Side-chain swaps in a minibinder against bacteriophage lambda head decoration protein D

The target was bacteriophage lambda head decoration protein D from Comamonadaceae, or possibly one domain of it.

Target sequence: MSGVWEIGAALSQAQLQATIMAADAGSGSSRIRIYNTARPATIGTAHADAPQAEIVLAKPCASIVDGLLVLHPADEAGAMVLQQGLPRWGDWVSAAGAVLVRGDVTDTAHDGCWRVMGGLTPAGETSPLLYAGGLVVLGSTTLS

Starting binder sequence: SDAEEERRLRRRLQRDLRRLARLVAAGDDERYVREAREVLQARGLPEKLLRALVGVLEGPTRAEKEAMFRGLAEQVLEVARRKFRREAAARRQ

A model of the two together, with the target as the first chain:
């Protein structure tokens, strides 16, 4: 096992700034694509799933607040839900179309990577049931 | 203070949303749509929220319509809270 670096605040800030630049690079906007299908085995696993919703981010897509990356949806009213179901996972897709990170989705009462609002969470589930034609709003999402 | 004003506005919106929930439960669709529009317009909330609230009426059962409304009501409260806070921050500049 190699040693682990302690990252100072200046370098951490620079890394978060680089993340914003990578997401915003290209024409258009980055987005969080939400899926209600089974999550692929790895981020590199091919899939043909249609997104349940696309939460388009502003440009700049995020701010750094107290050492954390705070995402900025372009439309605070939310994104249209394209198909009914329980959101399971999502991708942050850059303006250039690259998948940057992938994580599980929950409501705001659970600890998913992407936390969303737009429906009630059924008993025994951790994400809200979203309806086609409804809206989904990204909850507070921070990265460090 | 802004915190007191935010709480006052939230309570008023919650009261309005409870009234809308009763209209959904009663099946009074025409009044539901009319009053949903009034509630959102009084607060300058975006038209896409109204379209989503009207979409509640596509629910196949009364119970499903009510569940759809309850989920959207949380979203309306959050959007209104964000709008208030954004406007309050702008007044300080």
């Amino acid at each position: 096992m190699s040693g682990v670096w302690e990252i100072g605040a200046a370098l951490s800030q620079a890394q978060l700034q680089a993340t914003i630049m990578a997401a915003d690079a290209g024409s258009g906007s980055s987005r969080i694509r939400i899926y209600n299908t089974a999550r692929p085995a790895t981020i590199g696993t091919a899939h043909a799933d249609a997104p349940q919703a696309e939460i388009v981010l502003a440009k700049p897509c995020a701010s750094i607040v107290d050492g954390l990356l705070v995402l900025h949806p372009a439309d605070e009213a939310g994104a249209m839900v394209l198909q009914q179901g329980l959101p399971r996972w999502g991708d942050w897709v850059s303006a250039a179309g690259a998948v940057l990170v992938r994580g599980d989705v929950t409501d705001t009462a659970h600890d998913g990577c992407w936390r969303v609002m737009g429906g009630l969470t059924p008993a025994g589930e951790t994400s809200p049931l979203l309806y086609a034609g409804g809206l989904v709003v990204l909850g507070s999402t921070t990265l460090s | 203070s802004d915190a007191e004003e935010e709480r006052r506005l939230r309570r008023r919106l919650q009261r309005d949303l409870r009234r809308l929930a009763r209209l959904v439960a009663a099946g009074d669709d025409e009044r539901y749509v009319r009053e949903a529009r009034e509630v959102l317009q009084a607060r300058g909330l975006p038209e896409k929220l109204l379209r989503a609230l009207v979409g509640v009426l596509e629910g196949p059962t009364r119970a499903e319509k009510e569940a759809m409304f309850r989920g959207l009501a949380e979203q309306v409260l959050e959007v209104a809270r964000r709008k208030f806070r954004r406007e309050a921050a702008a007044r300080r500049q």

All structures and binding effects described here came from computation, and none was measured.

1. The starting binder was the first template, the design against which a candidate was judged. The first swap changed its methionine 68 to isoleucine, in helix 4, where the methionine lay against the target's Tyr131. The candidate was far inferior by the score. It could not be placed reliably on the target, perhaps because a branched side chain fitted beside the ring less well than a flexible one.

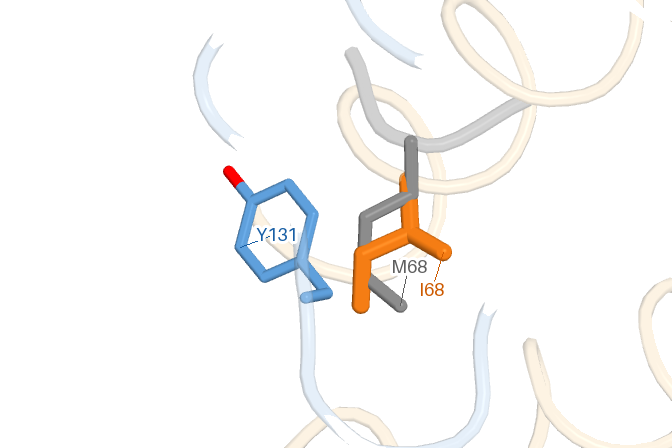
Methionine 68 to isoleucine near target Tyr131, with the old side chain gray, the new one orange and the target blue. The close-ups each come from a single predicted structure, whose polar contacts are dashed; the discussion ignores those that don't recur across predictions.

2. This candidate combined lysine 48 to glutamate, glycine 71 to leucine and glutamate 78 to threonine. Lys48, in helix 3, formed a salt bridge with target Asp75, hydrogen-bonded to the Gly78 backbone and touched Ala77 and Leu135. In helix 4, Gly71 grazed the target's Gly118 to Leu120 loop, and Glu78 rested on target Met117. The modelled interaction got much weaker, and no dependable binding arrangement emerged. Repulsion between the new glutamate and target Asp75 was plausible, but no swap could be blamed alone.

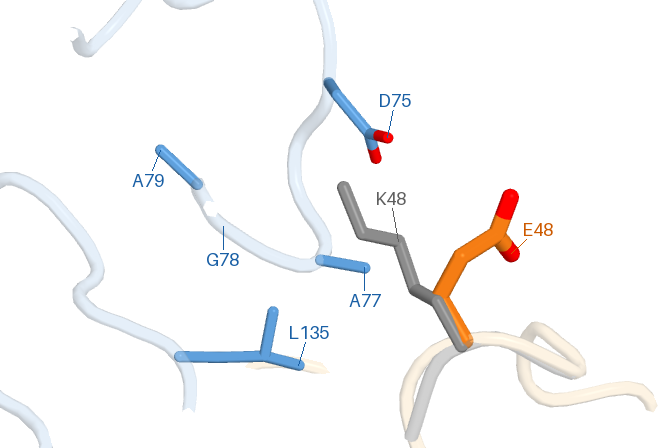
Lysine 48 to glutamate, overlaid on the template's pose, near target Asp75, Ala77, Gly78 and Leu135.

3. Swapping arginine 82 to threonine replaced a helix 4 residue that hydrogen-bonded to the backbone of target Leu138. This was predicted to be strongly deleterious. The binder's placement became uncertain, and threonine was probably too short to reach that backbone.

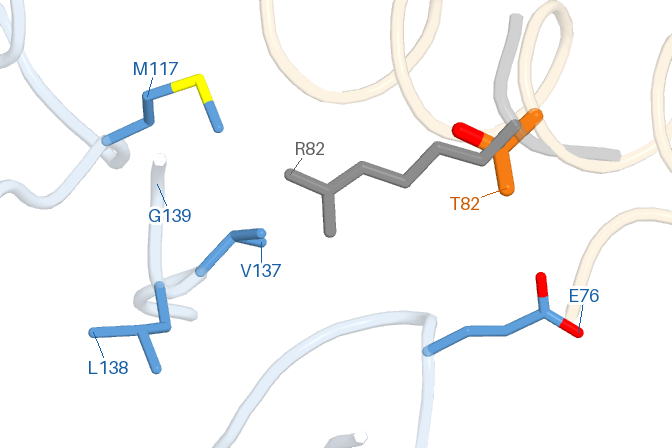
Arginine 82 to threonine near target Val137, Leu138 and Gly139.

4. In helix 3, glycine 55 to asparagine added a side chain where the binder had no consistent contact. The modelled interaction got much stronger, and the candidate became the template. Asn55 hydrogen-bonded to the backbone of target Ala132 and lay against Gly133. These small target residues likely left their main chain accessible to a compact amide.

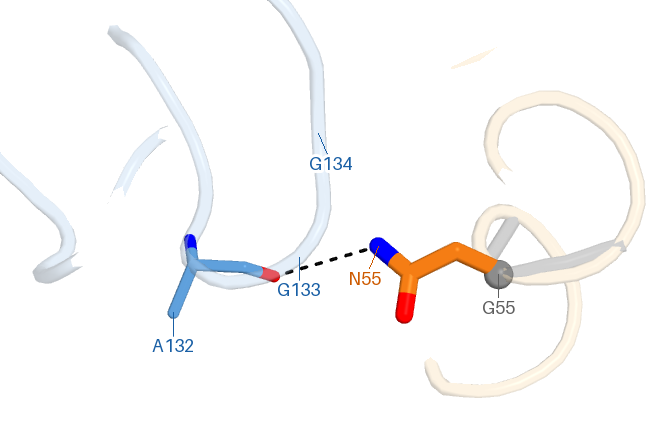
Glycine 55 to asparagine near target Ala132, Gly133 and Gly134.

5. The swap of asparagine 55 to aspartate altered the group that bonded to the backbone of target Ala132. By the score, the result was far inferior, and its position on the target was unresolved. Aspartate has nearly the same shape, but its side chain is charged and cannot donate a hydrogen bond, which suggested that the site favored a neutral donor.

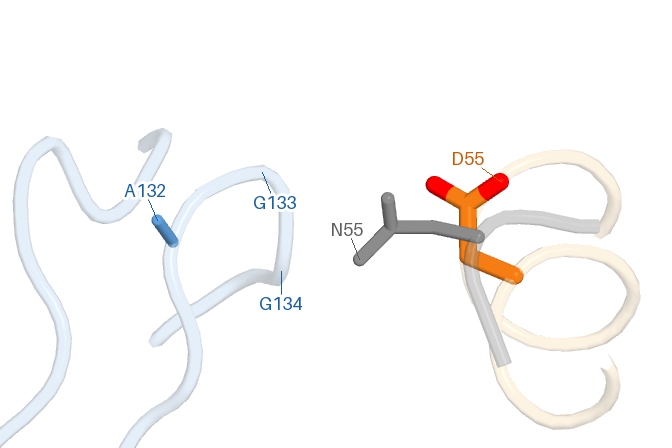
Asparagine 55 to aspartate near target Ala132, Gly133 and Gly134.

6. Changing asparagine 55 to alanine trimmed the side chain that met target Ala132 and Gly133 to a methyl group. A large deleterious effect was predicted. Ala55 only brushed Gly133 and made no hydrogen bond, so merely replacing glycine with a better helix former seemed not to account for asparagine's advantage.

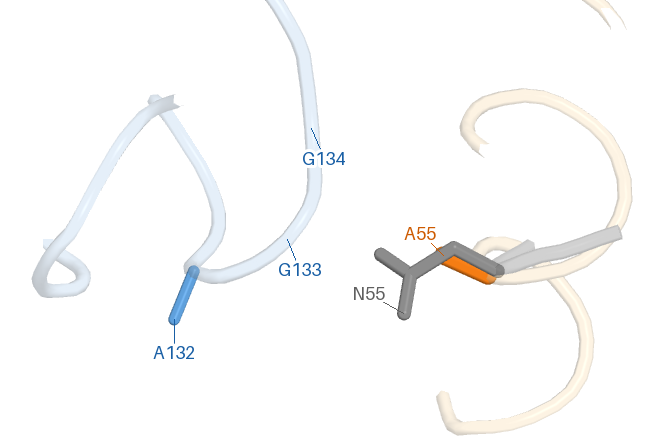
Asparagine 55 to alanine near target Ala132, Gly133 and Gly134.

7. Helix 4 took three swaps together: methionine 68 to valine, glycine 71 to leucine and arginine 82 to phenylalanine. On the target, the old residues had respectively touched Tyr131, skimmed the Gly118 to Leu120 loop and bonded to the Leu138 backbone. The candidate was far inferior by the score and gave no trustworthy complex. Lost packing, crowding at the loop or the missing hydrogen bond could each have contributed.

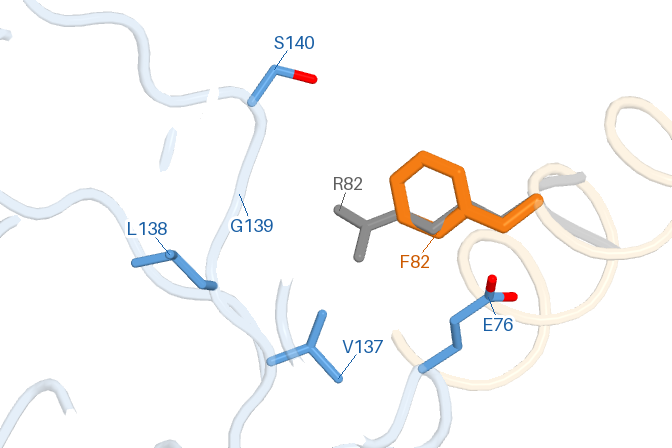
Arginine 82 to phenylalanine, overlaid on the template's pose, near target Glu76, Val137 and Leu138.

8. Near the end of helix 4, arginine 86 to tyrosine replaced the salt-bridge partner of target Glu76. The modelled interaction got weaker. Tyr86 found no lasting contact, presumably because a neutral ring could not reproduce the attraction between opposite charges.

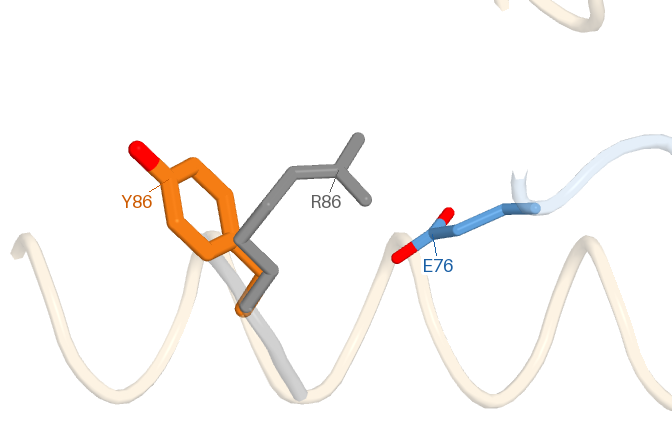
Arginine 86 to tyrosine near target Glu76.

9. The swap of leucine 72 to glutamine changed a helix 4 residue that had no regular contact with the target. It was predicted to be beneficial and joined Asn55 in the template. Gln72 hydrogen-bonded to the backbones of target Gly118 and Leu135. An amide can both donate and accept hydrogen bonds, which probably suited it to bridging these two stretches of main chain.

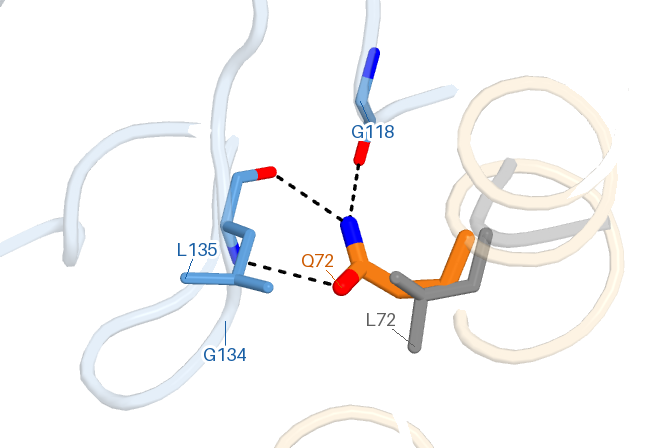
Leucine 72 to glutamine near target Gly118, Gly134 and Leu135.

10. Early in helix 4, glutamate 64 to valine shortened a side chain that leaned on target Tyr131. This candidate was inferior by the score. Val64 still lay against the same tyrosine, so the contacts did not explain the decline.

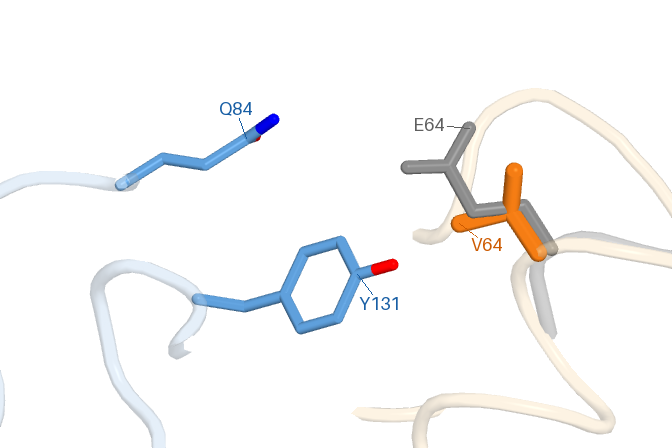
Glutamate 64 to valine near target Gln84 and Tyr131.

11. With arginine 82 to leucine, a hydrophobic side chain replaced the one bonded to the backbone of target Leu138. The swap was predicted to be deleterious. Leu82 made no persistent contact. The penalty was milder than threonine's had been on an earlier template, but both results pointed to a need for arginine's reach and hydrogen-bonding tip.

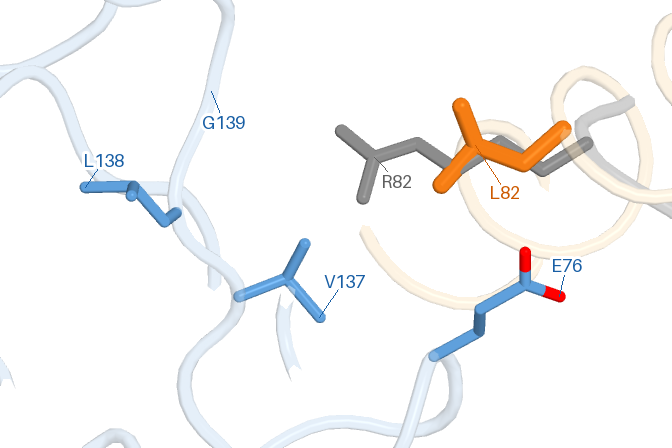
Arginine 82 to leucine near target Val137, Leu138 and Gly139.

12. Swapping glutamate 64 to tryptophan put a large aromatic group where the glutamate had met target Tyr131. The modelled interaction became much weaker, with no reliable placement of the binder. The ring may have been too bulky, though valine's result suggested that losing the charge or polarity also mattered.

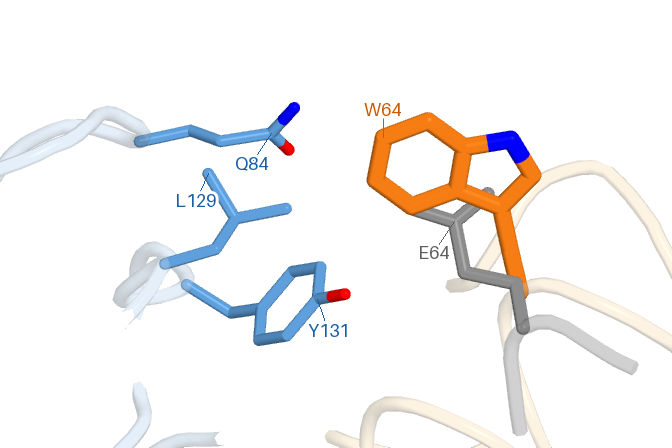
Glutamate 64 to tryptophan near target Gln84, Leu129 and Tyr131.

13. The swap of glutamate 74 to lysine reversed the charge of a helix 4 residue in light contact with target Met117, Gly119 and Leu120. By the score, it was inferior to the template. Lys74 still grazed Gly119 and Leu120 but no longer Met117. Such faint contacts with uncharged residues offered no clear explanation.

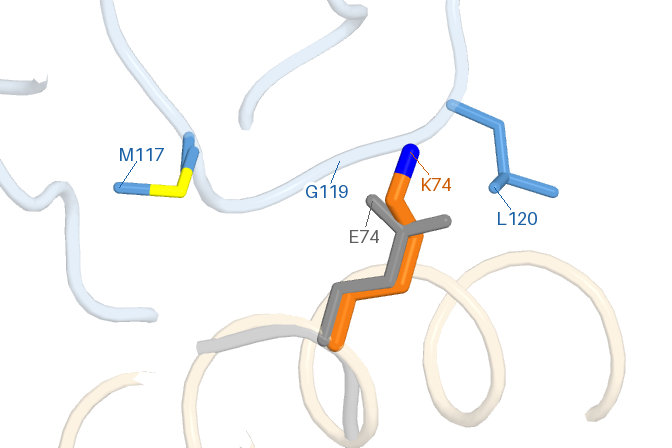
Glutamate 74 to lysine near target Met117, Gly119 and Leu120.

14. One turn along the helix, glutamate 78 to leucine changed the residue resting on target Met117. The prediction was deleterious. Leu78 lay against target Val137 instead, and binder Leu49 lost its contact with target Ala77. The new hydrophobic contact apparently did not make up for those given up.

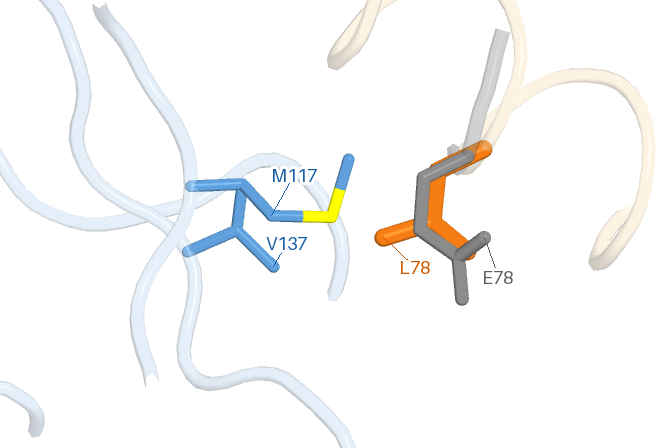
Glutamate 78 to leucine near target Met117 and Val137.

15. Changing glutamine 72 to histidine put a ring in place of the amide that bridged the backbones of target Gly118 and Leu135. The candidate was far inferior by the score. His72 touched target Gly134 but made neither hydrogen bond, and binder Leu49 and Val79 both lost contact with target Ala77. The rigid ring probably could not position its polar atoms as glutamine had.

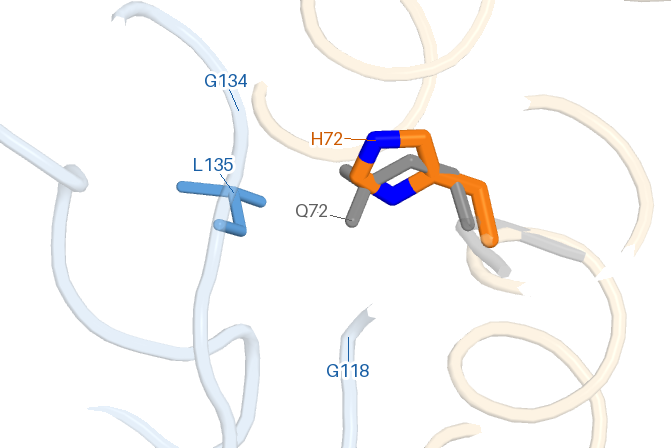
Glutamine 72 to histidine near target Gly118, Gly134 and Leu135.

16. The swap of asparagine 55 to phenylalanine enlarged the residue that bonded to target Ala132 and touched Gly133. The modelled interaction weakened sharply. Phe55 lay against both residues without a hydrogen bond. Together with aspartate and alanine, it suggested that the neutral amide mattered more here than filling space.

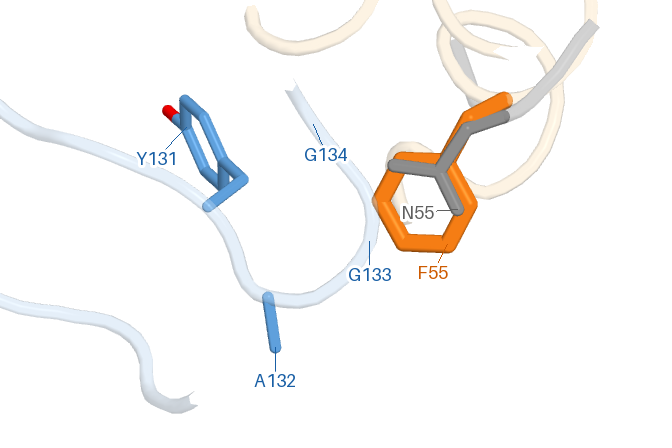
Asparagine 55 to phenylalanine near target Tyr131, Ala132 and Gly133.

17. In the binder loop between helices 3 and 4, glycine 59 to leucine changed a position with no stable target contact. The candidate was superior by the score and became the template. Leu59 settled against target Tyr131, likely covering part of its ring, while binder Glu64 lost contact with that tyrosine. Binder Ala52 and Gln72 gained contact with target Gly134, and the hydrogen bond from Asn55 moved from the backbone of target Ala132 to that of Gly133.

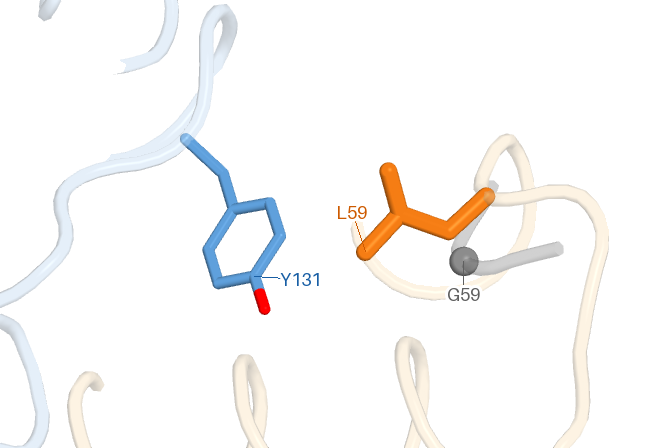
Glycine 59 to leucine near target Tyr131.

18. Swapping leucine 59 to phenylalanine made that loop's partner for target Tyr131 aromatic. This was predicted to be highly deleterious. The complex was too uncertain for contacts to be read, but a larger, flat side chain may not have fitted where leucine did.

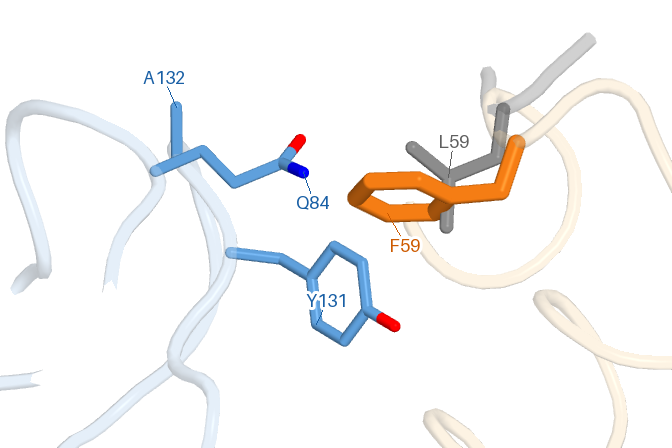
Leucine 59 to phenylalanine near target Gln84, Tyr131 and Ala132.

19. This candidate combined alanine 67 to glutamate, glutamine 75 to valine and valine 79 to isoleucine, all in helix 4. Ala67 had brushed target Leu120 and Tyr131. Gln75 had bonded to the backbone of target Ala77 and touched Leu135, Val136 and Val137, while Val79 had rested on target Ala77. The modelled interaction got stronger, and all three swaps were kept. Glu67 lay against target Tyr131 and hydrogen-bonded to it, Val75 retained only the Val137 contact, and Ile79 reached both Ala77 and Val137. Binder Leu49 also gained contact with target Leu135. These gains apparently outweighed the lost backbone bond, though no single swap could be credited.

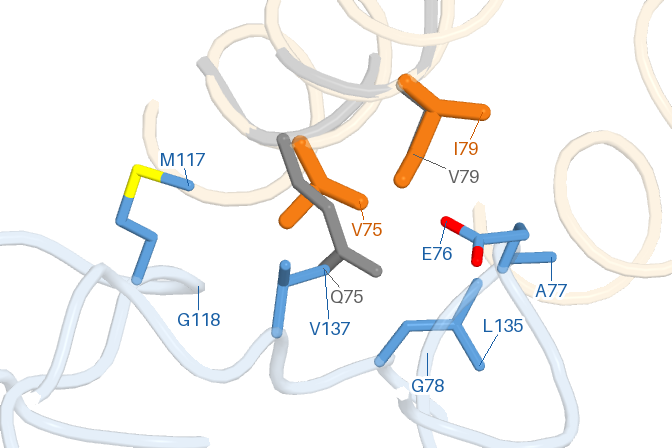
Glutamine 75 to valine and valine 79 to isoleucine near target Ala77, Leu135 and Val137.

Candidate 19 was the best design overall, far superior to the start by the score and with a confidently predicted interface. It carried Asn55, Leu59, Glu67, Gln72, Val75 and Ile79.

Final binder sequence: SDAEEERRLRRRLQRDLRRLARLVAAGDDERYVREAREVLQARGLPEKLLRALVNVLELPTRAEKEEMFRGQAEVVLEIARRKFRREAAARRQ

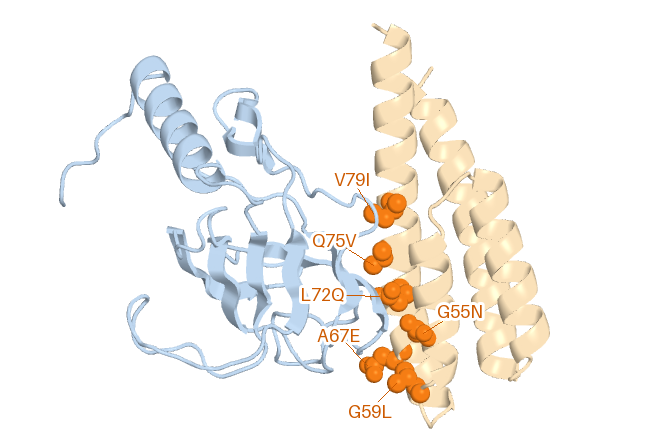
The whole final complex, with the target pale blue, the binder pale orange and side chains that differ from the start as orange spheres.

The predictions favored a binder that reached the target's main chain with polar side chains: asparagine at 55 for target Ala132 or Gly133, glutamine at 72 for Gly118 and Leu135, and arginine at 82 for Leu138. Around target Tyr131 they favored nonaromatic, hydrophobic partners, the binder's Leu59 and Met68. Binder Glu67 at that ring, with Val75 and Ile79 over target Val137, was supported only as a set. The target's acidic Asp75 and Glu76 were paired with the binder's basic Lys48 and Arg86, although only Arg86 was tested alone.

The predictions disfavored replacing either amide, shortening Arg82, removing the charge of Arg86 or branching the side chain at binder position 68. They also favored keeping the binder's glutamates at 64, 74 and 78, for less evident reasons. Added rings were consistently disfavored: every candidate that introduced an aromatic side chain was inferior by the score, even beside the target's Tyr131.